Engineer: The target is a four helix bundle protein from the PVC group, and the binder is a 91-residue minibinder.

Target sequence: MDLAQLVYQLTNTFPVDERFTLTSQLRRCATSIPSNIAEGQGRYSQPDFKRFLSIAHGSVRELETQILLAERLGYLEDQAVKQSLDLAAEAGRLIRGLANSIKTA

Starting design, our first working design: MSEEERRRRRLEELRERLEWKVNMVRGVIKEEADDPRKVRLQERYIRILEDALARPDIDVEALRREISAFSKEMRSYGLFGAIFLAALGRV

Here is the predicted structure of the unmutated complex.
């Protein structure tokens, strides 16, 4: 997974004392996005799937917030922030497209 | 329930799931239409599913092989590919 791979690459440069907090939070958010979508997909229920898509979208927004925090703390350079936020925005649009295709009864 | 009736029900459920997947990808294209390479790949996914839907019986193993080959290319699109395959890669 390229976002998870990118997050792992970027957080490897974080100070050692952040490995148990911010690094862990960023990595958790990045891996939870496809995990929630896969769980929802197996349900054969469009309302349930839409709910899991909402959870996954929340993880994208949390990831964006944590990227901005890492920038403010000086752990990420401007180019890495832009790259990460562009990938997160792309993920958000994909999730929205999936969700908007689902009729609610 | 007879064996024939169970087989028919499983086929109908599969067809409904494939139709839902086609509709979802069309929604994704609407949101992401500004990257023609992704759109072409998504349209290929639609064609794979619609070809299967056009048949009176669906060869699930052949469908899975086609989706597997498609999945290798989709993984090159990073998180987009990972999310797409998490939502749509299993048939």

The structures and binding effects discussed here are all computed, so experiments could show something different.

The first step is F84W, in helix 4 of the binder. What does it do?

Analyst: F84W is predicted to improve binding, so it joins the working design. Phe84 only grazes the target's Leu94, and Trp84 does the same. Elsewhere, the binder's Leu88 now lies against target Leu98, while Val28 loses Gly97, Leu79 loses Ala91 and Ile83 loses Ile95. These contacts don't account for the gain; the larger aromatic ring may simply bury more greasy surface.

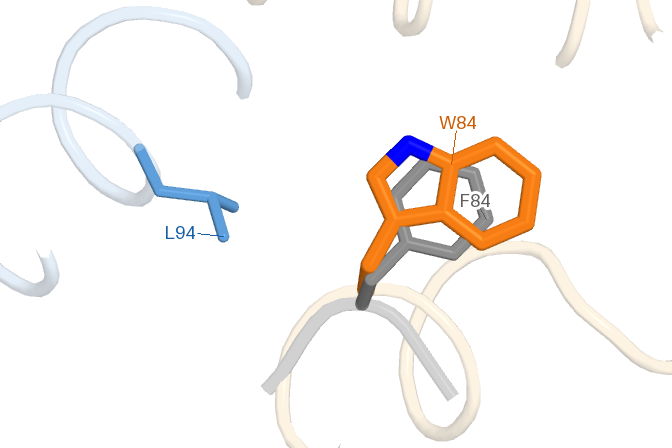
Close-up of F84W, with the old side chain in gray, the new one in orange and the target's Leu94 in blue. Dashes in these pictures mark polar contacts in a single prediction; the text counts only contacts that most of the models share.

Engineer: Next is M24W, in the middle of helix 1. Met24 sits against the target's Phe49, Leu98 and Ser101. How does tryptophan do there?

Analyst: Predicted binding is far weaker, and the working design keeps Met24. The model cannot place Trp24 reliably, so there are no new contacts to read. One inference is that the bulky, rigid ring fits this version of the interface poorly where a slim, flexible methionine is accommodated.

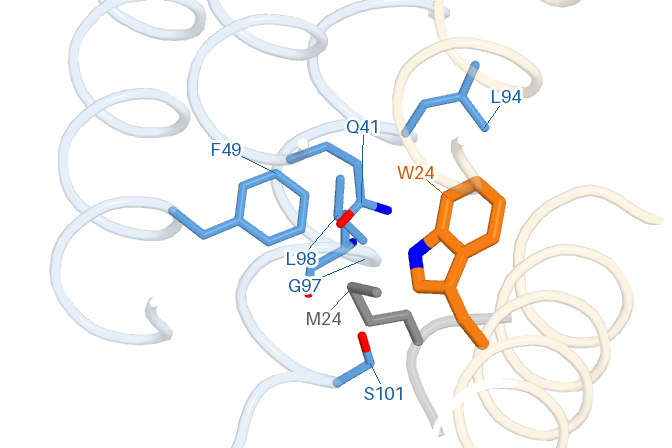
Close-up of M24W, with the target's Gln41, Phe49, Leu94, Gly97, Leu98 and Ser101.

Engineer: The following step is G27R, also in helix 1. Gly27 lightly meets target residues Gly97 and Ser101. What changes with arginine?

Analyst: The variant scores below the working design, so Gly27 stays. Arg27 does find partners: its side chain hydrogen-bonds to the backbone of target Ser101 and lies against that residue. Binder Asp34 also forms a salt bridge with Arg93, Leu79 reaches Pro34 and Ile83 reaches Ile95. In exchange, Trp20 loses Gln46, Val28 loses Leu94 and Glu31 loses Arg96. Perhaps a long side chain is too large for a place where glycine lets the two proteins come close.

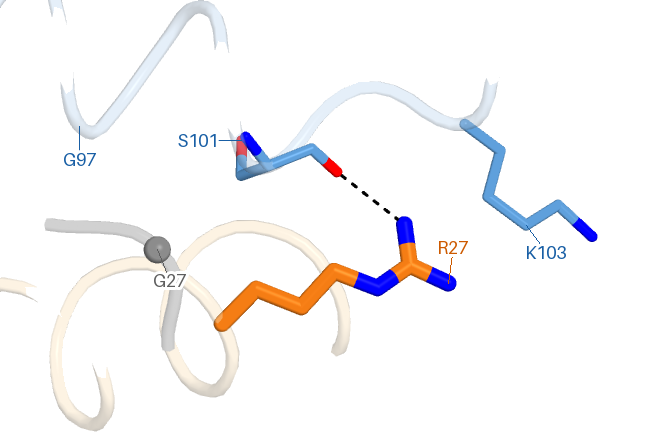
Close-up of G27R, with the target's Gly97, Ser101 and Lys103.

Engineer: Now R90N, in the loop at the binder's C-terminal end. Arg90 makes slight contact with the target's Ala38 and Gln41. Does asparagine matter?

Analyst: Predicted binding is essentially unchanged, and the substitution is not carried forward. Asn90 has no lasting contact with the target. Since Arg90 contributes only a passing touch, its shorter replacement probably gives up little.

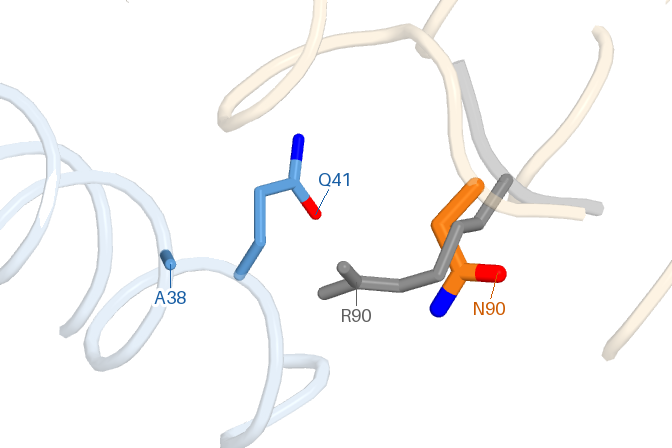
Close-up of R90N, with the target's Ala38 and Gln41.

Engineer: L88R is next, near the end of helix 4, where Leu88 rests on the target's Leu98. What happens?

Analyst: L88R is predicted to destabilize the complex badly, and Leu88 remains. The model gives no dependable position for Arg88. A likely reason is polarity: a charged side chain is a poor partner for Leu98, whereas leucine matches it.

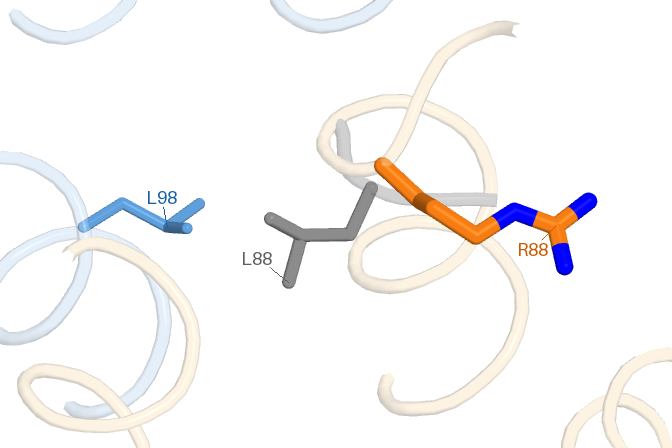
Close-up of L88R, with the target's Leu98.

Engineer: Then V28E, in helix 1. Val28 nestles against target residues Leu94 and Leu98. How does glutamate compare?

Analyst: The complex is predicted to bind much more weakly, so Val28 is kept. Glu28 has no trustworthy placement either. As an inference, a negative charge is costly to bury beside two leucines, while valine is small and greasy enough to suit them.

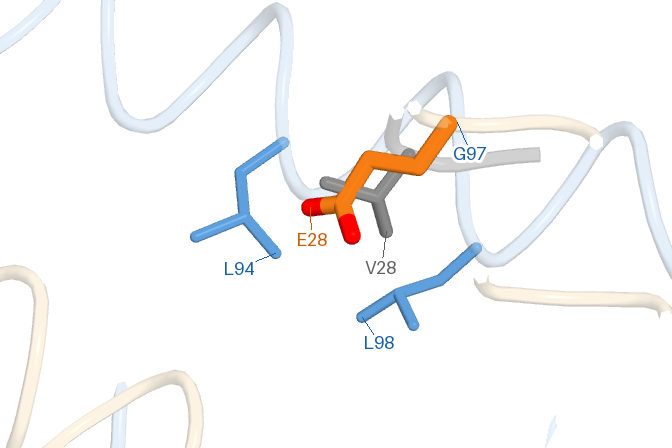
Close-up of V28E, with the variant laid onto the earlier design's pose and the target's Leu94, Gly97 and Leu98 shown.

Engineer: R17Y comes next, toward the start of helix 1, where Arg17 lies along the target's Tyr44. What does tyrosine do?

Analyst: It leaves predicted binding about level, and the working design retains Arg17. Tyr17 gives up Tyr44 and merely skims Gln41. Other binder residues shift too: the Asn23 side chain hydrogen-bonds to the backbone of Ser101, Asp34 pairs with Arg93 in a salt bridge, and Leu79 meets Pro34, but Glu31 loses its hydrogen bond to Asn100. These gains and losses may roughly cancel.

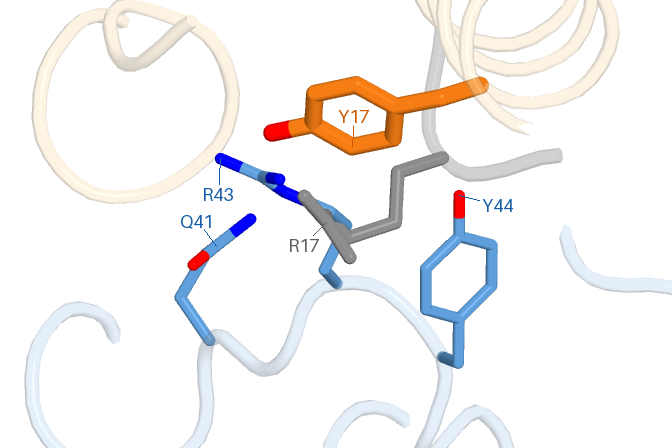
Close-up of R17Y, with the target's Gln41, Arg43 and Tyr44.

Engineer: The next substitution is L79T, at the start of helix 4. Leu79 sits against the target's Leu3. What does threonine bring?

Analyst: Predicted binding is stronger, and L79T enters the working design beside F84W. Thr79 still rests on Leu3, and its side chain adds a hydrogen bond to that residue's backbone. There are losses elsewhere: binder Glu32 no longer lies against Arg93, Ala86 leaves Ala38, and the backbone of Ala87 drops a hydrogen bond to Gln41. The likeliest benefit is that threonine's hydroxyl can satisfy polar backbone that leucine cannot.

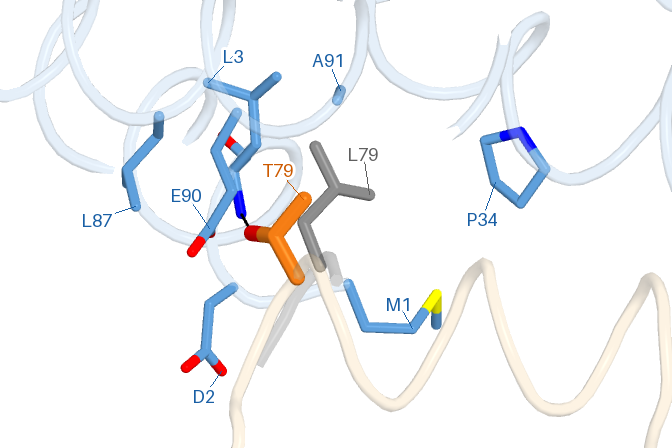
Close-up of L79T, with the target's Met1, Asp2, Leu3, Pro34, Leu87, Glu90 and Ala91.

Engineer: E32V follows, in helix 1. Glu32 forms a salt bridge with target Arg93 but also sits close to Glu90, which carries the same charge. What does valine do to that balance?

Analyst: The variant scores above the working design, and E32V is carried forward. Val32 gives up the salt bridge and has only a faint contact with Leu94. A reasonable inference is that removing the repulsion from Glu90 outweighs losing the attraction to Arg93. Around it, Thr79 gains a backbone-to-backbone hydrogen bond with Met1 and contact with Ala91, and Ala86 meets Pro34. Met24 loses Ile102, Val28 loses Leu94 and Glu31 loses Arg96.

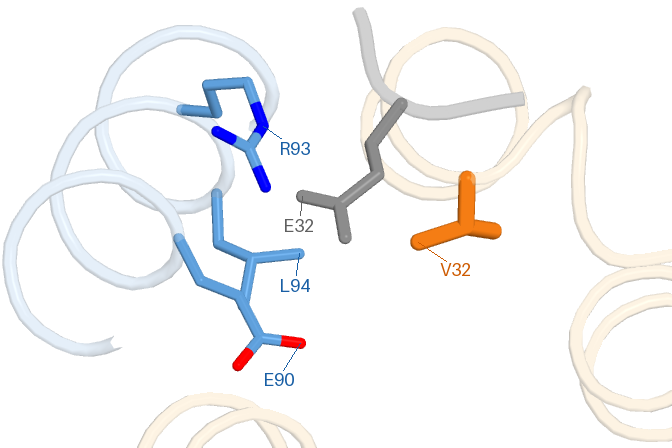
Close-up of E32V, with the target's Glu90, Arg93 and Leu94.

Engineer: Consider A82M, in helix 4. Ala82 has slight contact with the target's Asp2. Does a longer side chain help?

Analyst: It is predicted to impair binding, so Ala82 stays. Met82 makes more contact than alanine, settling against both Asp2 and Pro34, yet the prediction falls. The contacts alone don't explain that; methionine's extra bulk may be hard to accommodate here.

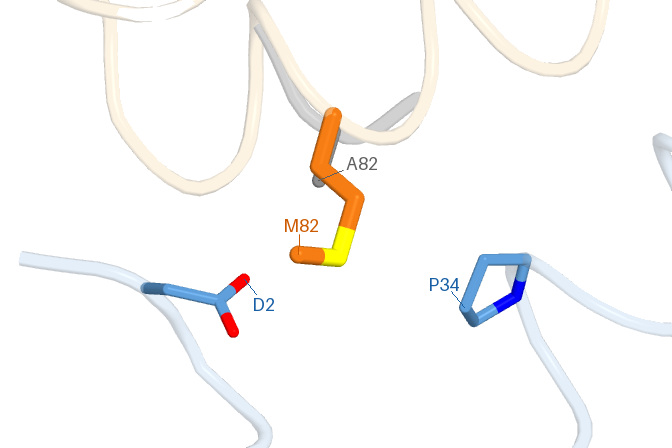
Close-up of A82M, with the target's Asp2 and Pro34.

Engineer: G78R is in the loop just before helix 4, where Gly78 comes near the target's Met1 and Asp2. What is the effect of arginine?

Analyst: Predicted binding drops sharply, and Gly78 is retained. Opposite charges could in principle draw Arg78 toward Asp2, but the model finds no position for it that can be relied on. Arginine's size may be the obstacle at a spot occupied by the smallest residue.

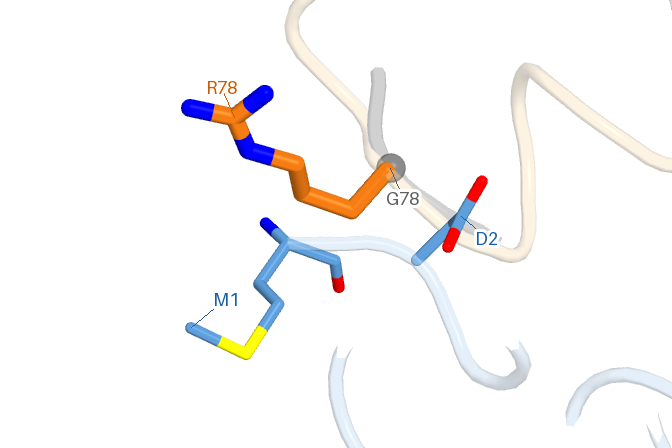
Close-up of G78R, with the target's Met1 and Asp2.

Engineer: The next step is A86F, in helix 4. Ala86 fits against target residues Pro34, Ile37 and Ala38. What does a large aromatic do there?

Analyst: A86F is predicted to weaken binding greatly, and the working design keeps Ala86. Phe86 holds on to Pro34 but loses Ile37 and Ala38. Nearby, Val28 regains Leu94, Phe80 meets Glu90 and Leu88 meets Leu98, while Thr79 loses its backbone-to-backbone hydrogen bond with Met1. Phenylalanine is probably too big for a surface that alanine fits closely.

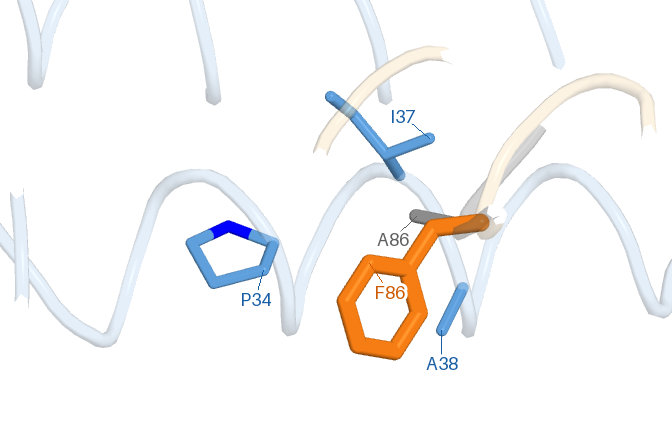
Close-up of A86F, with the target's Pro34, Ile37 and Ala38.

Engineer: Two substitutions now come together: E31S in helix 1, where Glu31 lies against the target's Arg93 and Gly97, and A86M in helix 4. How does the pair fare?

Analyst: The pair is predicted to bind more weakly, and neither change is kept. Ser31 retains just a light touch on Gly97, whereas Met86 still reaches Pro34, Ile37 and Ala38. Met24 trades Leu98 for Ile102, Val28 gains Leu94 and Phe80 gains Glu90. Losing a negative charge near Arg93 may contribute, but the step cannot divide the blame between the two substitutions.

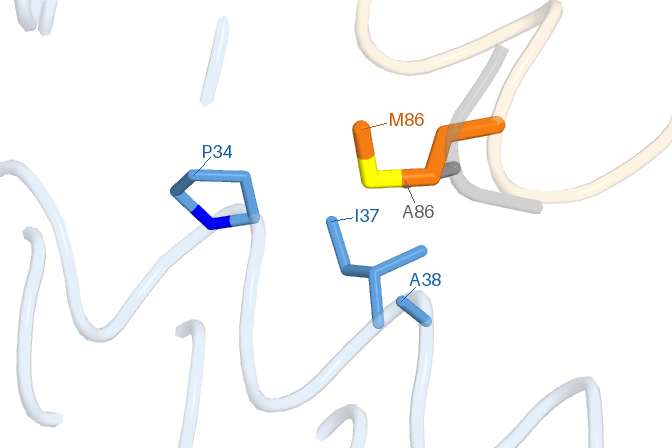
Close-up of A86M, with the target's Pro34, Ile37 and Ala38.

Engineer: Another pair, both in helix 1: G27L and E31D. What do they do together?

Analyst: Together they are predicted to destabilize the complex strongly, so both are dropped. Leu27 lies against Ser101 and Thr104, while Asp31, one carbon shorter than glutamate, only grazes Gly97 and Asn100. Met24 gains Ser101 but loses Phe49, Asp34 forms a salt bridge with Arg93, and Phe80 meets Glu90. Arg17 and Trp20 both lose Tyr44. Bulk at position 27 could be pushing the helix out of place, though the pairing leaves that unproven.

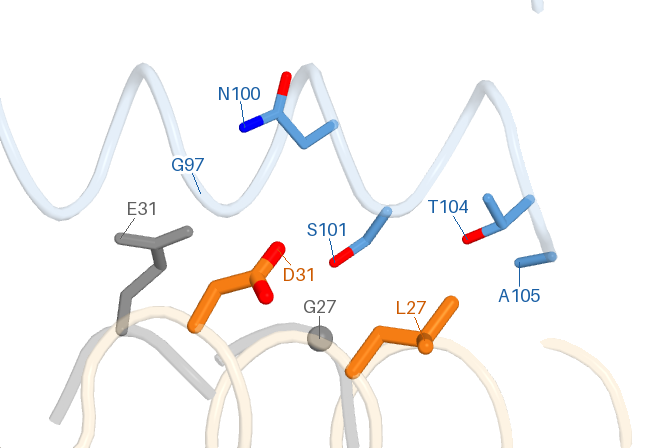
Close-up of E31D and G27L, with the old binder laid onto the new pose and the target's Gly97, Asn100, Ser101, Thr104 and Ala105 shown.

Engineer: M24W returns, this time with S68D in helix 3. Met24 currently rests on the target's Phe49 and Leu98, and Ser68 has no steady contact with the target. What is the result?

Analyst: This pair is predicted to bind more tightly, and both substitutions are carried forward. Trp24 now has a clear position: it lies against Gln41 and Phe49 and hydrogen-bonds to Gln46. That suits tryptophan, which combines a broad aromatic face with a polar NH. Asp68, like Ser68, has no steady contact. M24W did poorly alone in the second step, but L79T and E32V have been added since, and S68D comes with it here. Nothing tested shows which of these makes the difference.

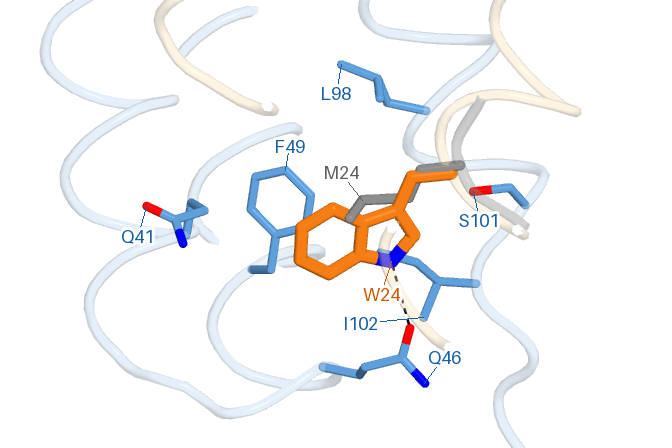
Close-up of M24W, with the target's Gln41, Gln46, Phe49, Leu98, Ser101 and Ile102.

Engineer: Next, G27N in helix 1 is combined with G78A in the loop before helix 4. What do the predictions say?

Analyst: Predicted binding is much weaker, and both glycines stay. Neither Asn27 nor Ala78 is placed with any certainty, so the contacts offer no explanation. Both replacements are larger than glycine, which may matter where the chains run close, but the step doesn't show which one does the harm.

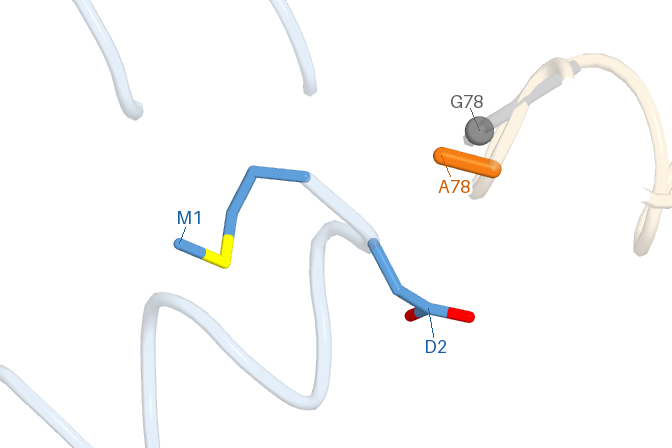
Close-up of G78A, with the target's Met1 and Asp2.

Engineer: T79I revisits the start of helix 4. Thr79 hydrogen-bonds through its side chain to the backbone of the target's Met1 and Leu3, shares a backbone-to-backbone hydrogen bond with Met1, and touches Ala91. How does isoleucine compare?

Analyst: T79I scores below the working design, so Thr79 remains. Ile79 lies against Asp2, Leu3 and Leu87, but the hydrogen bonds and the Ala91 contact are gone. Elsewhere Trp24 meets Gln46, Val28 meets Leu94 and Glu31 meets Arg96. The added greasy contact apparently doesn't repay the lost polar ones, in line with threonine's advantage over leucine here.

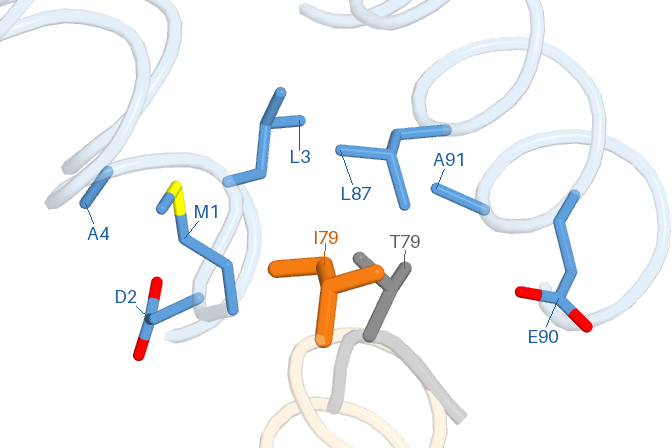
Close-up of T79I, with the target's Met1, Asp2, Leu3, Ala4, Leu87, Glu90 and Ala91.

Engineer: Now F80V, one residue along in helix 4, where Phe80 sits against the target's Leu94. Is a smaller greasy side chain enough?

Analyst: It is predicted to impair binding severely, and Phe80 is kept. Val80 still contacts Leu94 and even adds Glu90, though Thr79 loses its backbone-to-backbone hydrogen bond with Met1. Valine is just as greasy in kind but much smaller, so it probably covers less of the target than the phenyl ring.

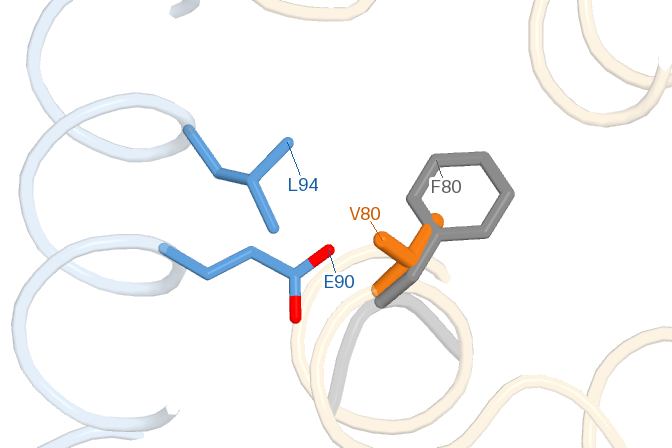
Close-up of F80V, with the target's Glu90 and Leu94.

Engineer: The next substitution is W20N, in helix 1. Trp20 spreads over the target's Tyr44, Ser45 and Gln46. What does asparagine do?

Analyst: Predicted binding is far weaker, and Trp20 stays. Asn20 makes a hydrogen bond to Gln46 but leaves Tyr44 and Ser45 without their contact. Trp24 shifts as well, gaining contact with Gln46 and Ser101 while losing Gln41 and its hydrogen bond to Gln46. Val28 gains Leu94, and Thr79 loses its backbone-to-backbone hydrogen bond with Met1. One polar contact seems a poor substitute for a wide aromatic surface.

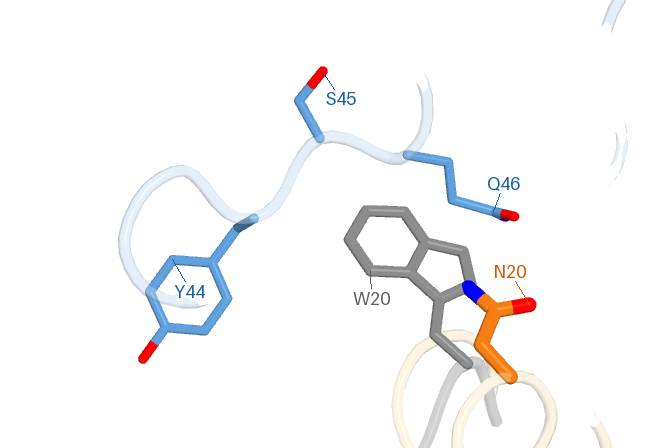
Close-up of W20N, with the target's Tyr44, Ser45 and Gln46.

Engineer: That completes the steps. Which design stands as the best?

Analyst: It is the working design carrying F84W, L79T, E32V, M24W and S68D, and it is predicted to bind far more tightly than the starting design.

Final design: MSEEERRRRRLEELRERLEWKVNWVRGVIKEVADDPRKVRLQERYIRILEDALARPDIDVEALRREIDAFSKEMRSYGTFGAIWLAALGRV

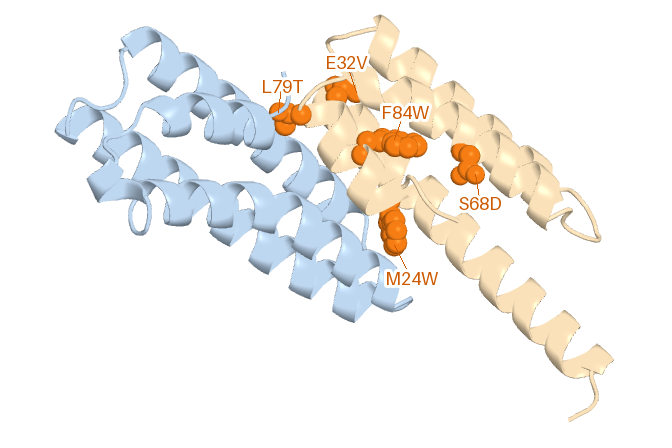
The whole final complex, with the target in pale blue, the binder in pale orange and the side chains that differ from the start as orange spheres.

Engineer: What does this target want from a binder?

Analyst: The predictions favor two binder helices, 1 and 4, that present greasy and aromatic side chains with a few well-placed polar groups. In helix 1, position 20 calls for a broad aromatic to cover Tyr44, Ser45 and Gln46. Position 24 can use tryptophan against Gln41, Phe49 and Gln46, but only the later design, with S68D added, supports that. Position 28 wants a small greasy residue beside Leu98, and position 32 does better with valine than with a glutamate near Glu90.

In helix 4, position 79 favors threonine, which can hydrogen-bond to the backbone at Met1 and Leu3. Position 80 needs the full size of phenylalanine against Leu94, position 88 favors leucine over arginine, and position 84 favors tryptophan over phenylalanine, for reasons the contacts leave open. Ile83 against Ile37, Ala91 and Leu94, and the salt bridge from Lys38 to Glu90, also belong to the final interface, though neither was varied.

What to avoid is charge facing the Leu94 and Leu98 patch, and bulk where the fit is close. Alanine is favored at 82 over methionine and at 86 over phenylalanine; methionine at 86 was tried only alongside E31S. Glycine is favored over arginine at both 27 and 78, while the other replacements there came in pairs and are weaker evidence. The same doubt covers Glu31, which was only changed in company. Positions 17 and 90 appear tolerant of the single changes tried. A recurring lesson is that added contacts don't guarantee stronger predicted binding: A82M and T79I both reach new target residues and still score lower.